Engineer: The binder covers a patch of helices and strands on an actinomycete glutathione S-transferase.

Target: MPAPLIWHITELSAWEAAVRAGSYTRATRGRALSEVGYIHACWPEQVSMVAKRVYPDRPADLVILEIDVARVEAAGVAVDIEADDDGAGRGYPHIKGPLPVTAVLRLRRTKWIGREFVVVA

Starting binder: MEEEFKNLIESAAMLSPEAGIKLLKLFVPYITPSKEDEKLFLRLLKKEDKKAYKEFKKFIKELKK

Co-folded model of the target and the binder:
């Protein structure tokens, strides 16, 4: 079985800053890891709902970080699956520390088509 | 081309040249591009961003030590 991949939506500028620093430390839009205690992630099938919830103004510069959980854990950072408030789904992955840049295997481009969040590549 | 290397190059191309080169340097322990892929990338980089090309060539030279 291939190692699980998890996704994180962020702004391209935030990722560029993380590359310069060597690690990514944003928990979610507008909040740092130090404030929240973990980085929000999601499974690929959750990404559209998360985008609509976190980015209702539909900015054009969003990318997806495609994260290799094994590389995160190899760096000493736990990835926990936490039940959401509705309790029904696969839960949401939480990255319990700084995300090493090398755990991000690729960026996926996105766009908004009307109200729909679309992963392009 | 190695799929991981292709993905890395595409991701680096989305960034400013300085940040893209830093990203490539961080991934060195994880990938080994073919000689053909490296040569193609160097040609494209030289055409698009001569400063980044010089930094990447320096980086490759250090790797071969």

What is that surface like?

Analyst: The target's Val19, Val101 and Leu107 offer nonpolar contacts, with its charged Glu16, Arg20 and Arg71 alongside. All structures and outcomes here come from computation and remain unverified by measurement.

Engineer: Each mutant builds on the running best, initially this binder. Y30S replaces a second-helix tyrosine resting against target Arg71 and Thr102. Is it predicted to bind worse?

Analyst: Yes, worse, with no reliable placement on the target. Serine probably cannot replace the ring's broad contact.

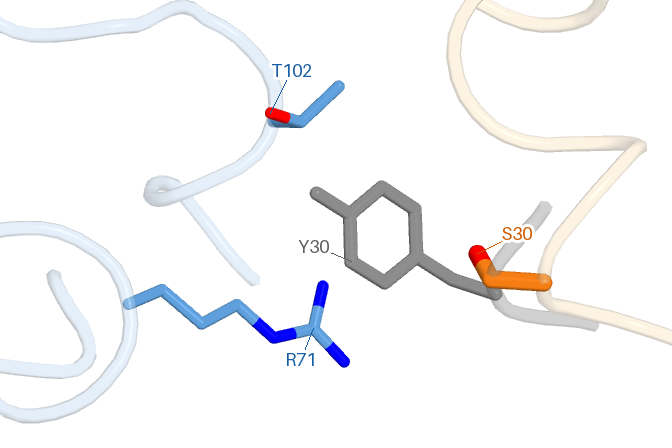
Y30S beside target Arg71 and Thr102, with the old side chain gray, the new one orange and target residues blue. Here and below, any dashes link polar atoms that lie close in one sampled model; the text goes by what most predictions agree on, which may be fewer bonds.

Engineer: S11R replaces a first-helix serine that hydrogen-bonds to target Leu107's backbone. Does it help or harm predicted binding?

Analyst: It harms it greatly, leaving the placement uncertain. Arginine may be poorly tolerated near the target's own Arg106 and Arg109.

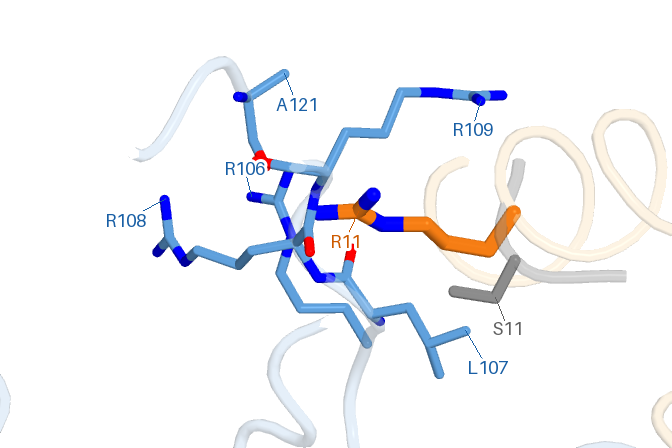
S11R overlaid on the earlier pose, near target Arg106, Leu107 and Arg109.

Engineer: Take L15K+S16E+K22L. In the binder's loop, Leu15 touches target Glu16 and Val19, and Ser16 hydrogen-bonds to target Glu16 and Arg20. Binder Lys22 meets target Val19 and Arg20. Does predicted binding rise?

Analyst: No, it falls sharply, and no dependable pose emerges. A glutamate facing target Glu16 might be repelled, but the edits are inseparable here.

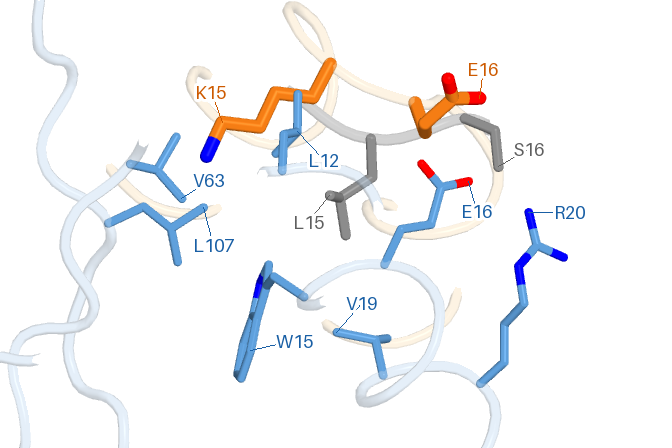
L15K+S16E overlaid on the earlier pose, near target Glu16, Val19 and Arg20.

Engineer: L15I+S16N+E18N changes the same loop pair, plus the glutamate salt-bridged to target Arg20. How does the modelled interaction change?

Analyst: It is greatly diminished, with no settled position. Losing the charge pair or reshaping the loop could be responsible.

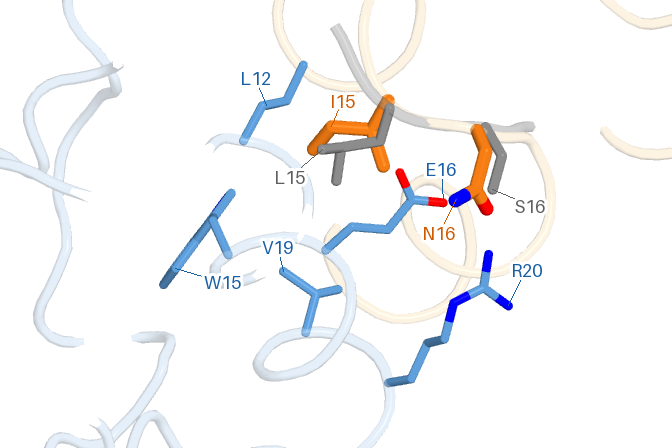
L15I+S16N overlaid on the earlier pose, near target Glu16, Val19 and Arg20.

Engineer: S11M+A19V replaces the serine at target Leu107 and a second-helix alanine against target Glu16. Is this mutant expected to bind worse?

Analyst: No, better, and it becomes the running best. Methionine lies along target Val104 through Leu107, while the new valine reaches target Glu16, Val19 and Arg20. Broader packing plausibly outweighs the lost hydrogen bonds, though neither edit earns sole credit.

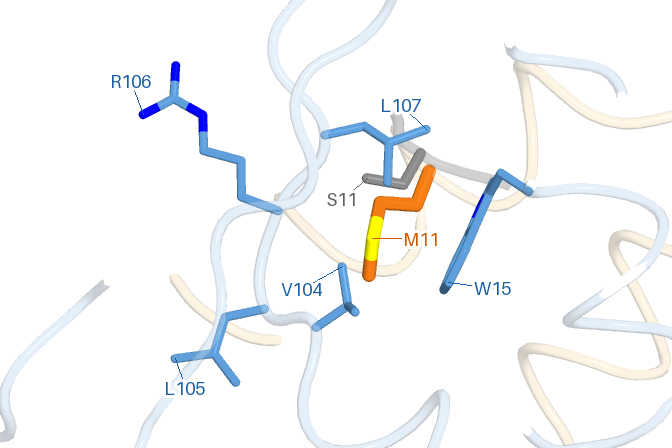
S11M beside target Trp15 and Val104 through Leu107.

Engineer: E4Q+K22N+L23M alters the glutamate paired with target Arg71, the lysine on target Val19 and Arg20, and a leucine on target Val19. Is it predicted to help or harm?

Analyst: Neither, really, so the running best stays. Glutamine and asparagine make no lasting contact, while methionine still touches target Val19. The lost contacts seem dispensable in this combination.

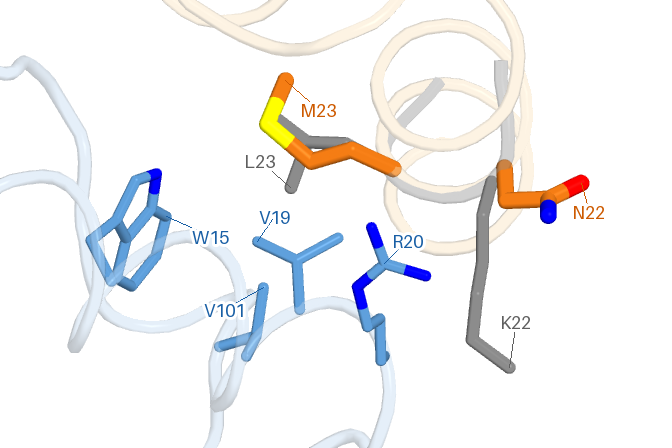
K22N+L23M near target Trp15, Val19, Arg20 and Val101.

Engineer: I21M changes a second-helix residue with no steady target contact. Does computed binding rise?

Analyst: Yes, it rises, and the edit is carried forward. Methionine makes no steady contact either, so the contacts leave this gain unexplained.

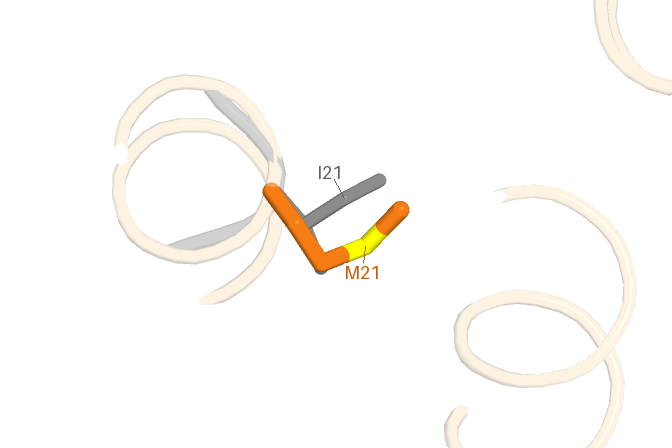
I21M, with no target residue close enough to draw.

Engineer: M11S+F27N+K35E replaces the methionine along the target strand, a phenylalanine on target Val101 and Thr102, and a third-helix lysine without steady contact. What happens to the predicted interaction?

Analyst: It is greatly diminished. Serine regains its hydrogen bond to target Leu107, but asparagine only grazes target Arg71 and Thr102. Losing the ring's nonpolar packing is a plausible cause, though not an isolated one.

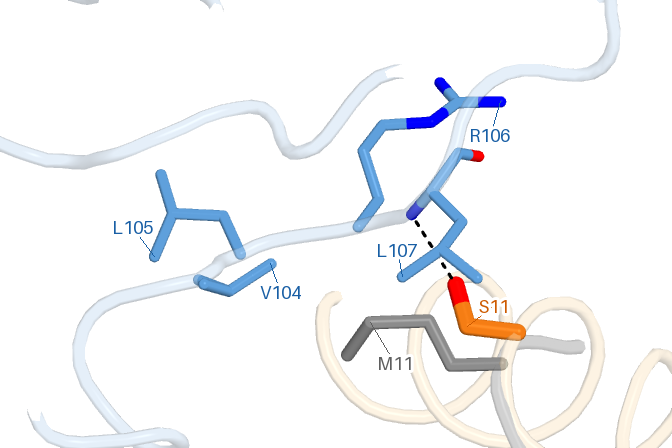
M11S beside target Val104 through Leu107.

Engineer: K22R changes the lysine that touches target Val19 and hydrogen-bonds to target Arg20's backbone. Is predicted binding worse?

Analyst: No, it's comparable, and lysine stays. Arginine loses target Val19 but keeps the hydrogen bond, so the two long, basic side chains seem roughly interchangeable.

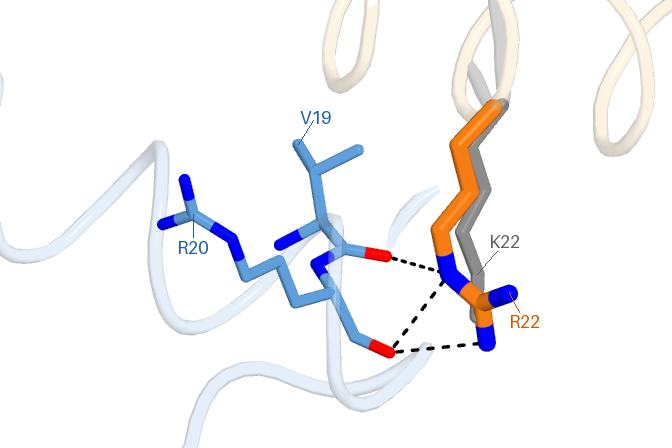
K22R beside target Val19 and Arg20.

Engineer: M11L+Y30F changes the methionine along target Val104 through Leu107 and the tyrosine on target Arg71 and Thr102. Do the predictions say it helps or harms?

Analyst: It harms badly, and no trustworthy pose remains. Leucine's branching or the missing tyrosine hydroxyl might matter, conservative as both edits look.

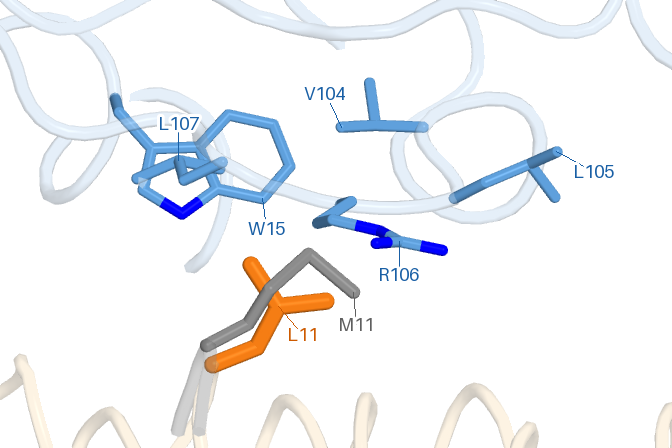
M11L near target Trp15 and Val104 through Leu107.

Engineer: L15A+K22R+L23F edits three residues that all touch target Val19. Does modelled binding rise?

Analyst: No, it falls steeply. Alanine retains only target Glu16, arginine only target Arg20, and phenylalanine adds target Trp15. Since K22R alone changes little, the shrunken loop residue or the bulky ring is the likelier cause.

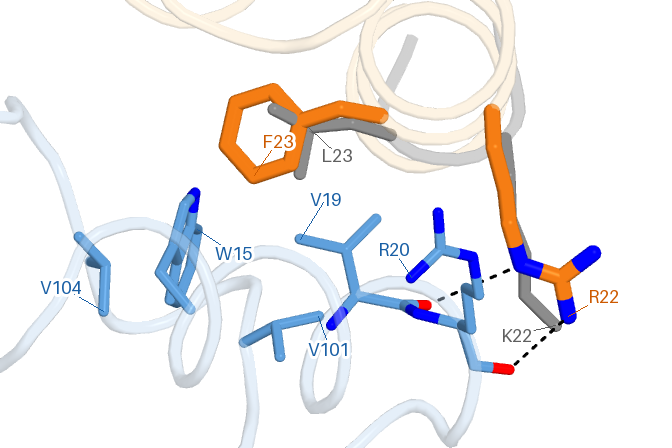
K22R+L23F near target Trp15, Val19 and Arg20.

Engineer: L15F+L26R+F27L changes the loop leucine on target Glu16 and Val19, a leucine now just skimming the target, and the phenylalanine on target Val101 and Thr102. How is the computed interaction altered?

Analyst: It is much diminished. The new phenylalanine reaches target Leu12, Trp15 and Glu16, and arginine hydrogen-bonds to the backbone of target Val19 and Arg20. However, binder Leu27 keeps only target Thr102, and binder Met11 loses target Val104 and Leu105. The added bulk may displace useful packing.

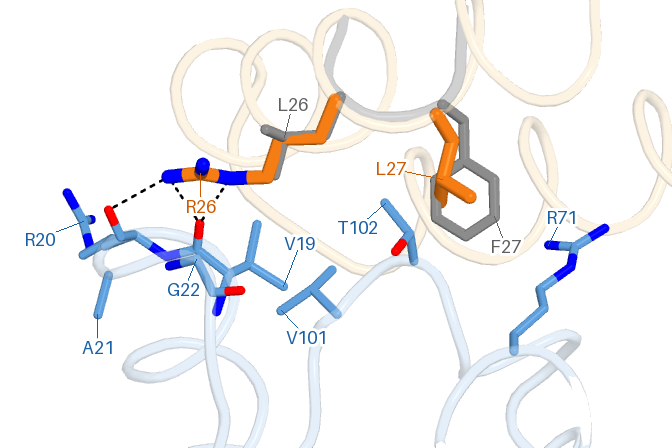
L26R+F27L near target Val19, Arg20, Val101 and Thr102.

Engineer: L15R+K22L replaces that loop leucine and the lysine bonded to target Arg20's backbone. Is the mutant predicted to bind worse?

Analyst: Yes, far worse. Arginine hardly meets target Glu16 despite their opposite charges, leucine merely rests against target Arg20, and binder Ser16 loses its hydrogen bonds to target Glu16. The loop probably sits less well.

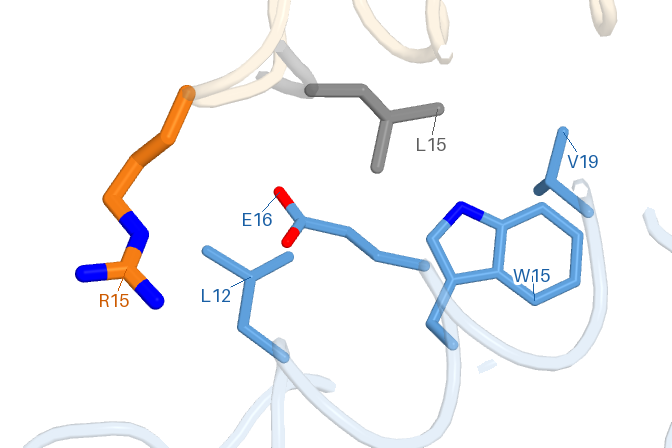
L15R near target Leu12, Trp15, Glu16 and Val19.

Engineer: M11K+V19T replaces the methionine along the target strand and the valine against target Glu16, Val19 and Arg20. Is it expected to help or harm?

Analyst: It harms severely, with no credible placement. Both edits add polarity where side chains pack, and lysine may share arginine's difficulty beside the target's basic strand.

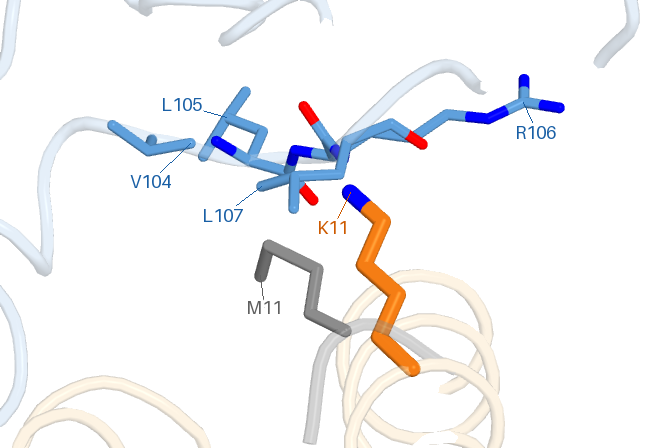
M11K overlaid on the earlier pose, beside target Val104 through Leu107.

Engineer: M11Y+L26S changes that methionine and the leucine skimming target Val19, Val101 and Thr102. Does predicted binding rise?

Analyst: No, it drops sharply, and the pose is unresolved. A rigid ring may fit the strand poorly, or serine may remove useful nonpolar support.

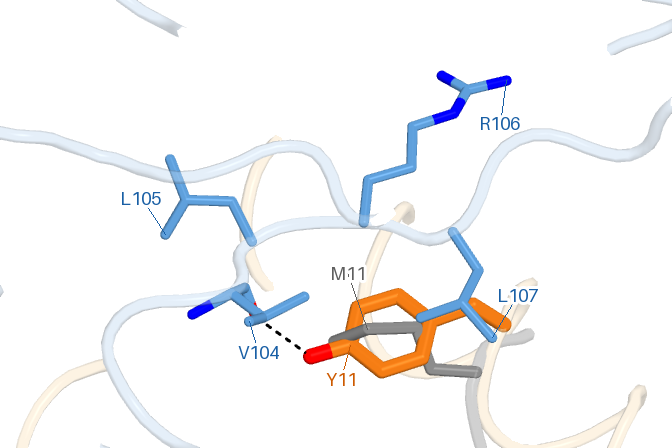
M11Y beside target Val104 through Leu107.

Engineer: M11S+T32I+E48Y replaces the same methionine, plus a loop threonine and a third-helix glutamate, both without steady target contact. How does the modelled interaction respond?

Analyst: It is greatly enhanced, and this becomes the running best. Serine again hydrogen-bonds to target Leu107, binder Leu15 trades target Val19 for Trp15, and binder Leu26 regains target Val101. Neither isoleucine nor tyrosine makes steady contact. M11S also appears in a much poorer mutant, so the contacts don't fully explain the gain.

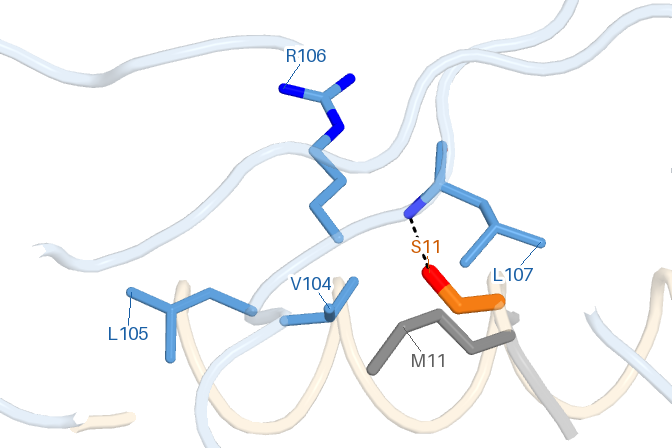
M11S next to target Val104, Leu105, Arg106 and Leu107.

Engineer: Which design is best overall?

Analyst: That one, carrying A19V+I21M+T32I+E48Y. Its predicted binding far exceeds the starting binder's, and its interface is confidently modelled.

Final binder: MEEEFKNLIESAAMLSPEVGMKLLKLFVPYIIPSKEDEKLFLRLLKKYDKKAYKEFKKFIKELKK

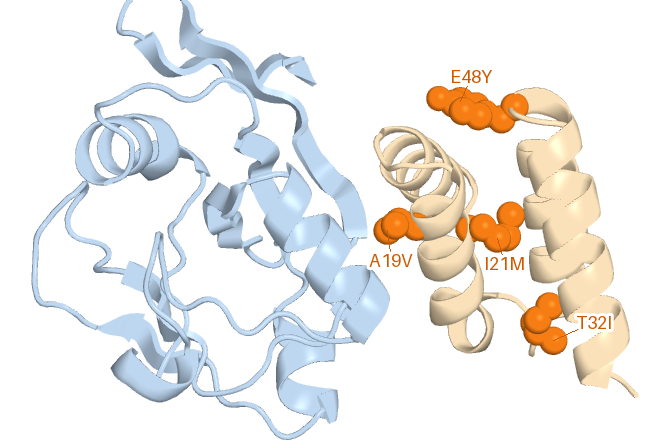
The final complex, with the target pale blue, the binder pale orange and side chains differing from the start as orange spheres.

Engineer: What does this target want from a binder?

Analyst: Along the target's Arg106 to Arg109 strand, the predictions favor binder Asn7, Met14 and, at position 11, a small hydrogen-bonding serine, with flexible methionine also workable. Against the target helix bearing Trp15 to Arg20, they favor nonpolar binder Leu15, Val19 and Leu23, with Ser16 and Glu18 as polar partners. Binder Leu26 and the aromatic Phe27 and Tyr30 cover target Val101, Thr102 and Arg71. Binder position 22 seems more tolerant, and edits outside the contacts can matter.

The predictions argue most directly against arginine at binder position 11 and serine at 30. Every mutant replacing binder Leu15 or Phe27 also fares much worse, though always with other edits present, so keeping both is the safer choice.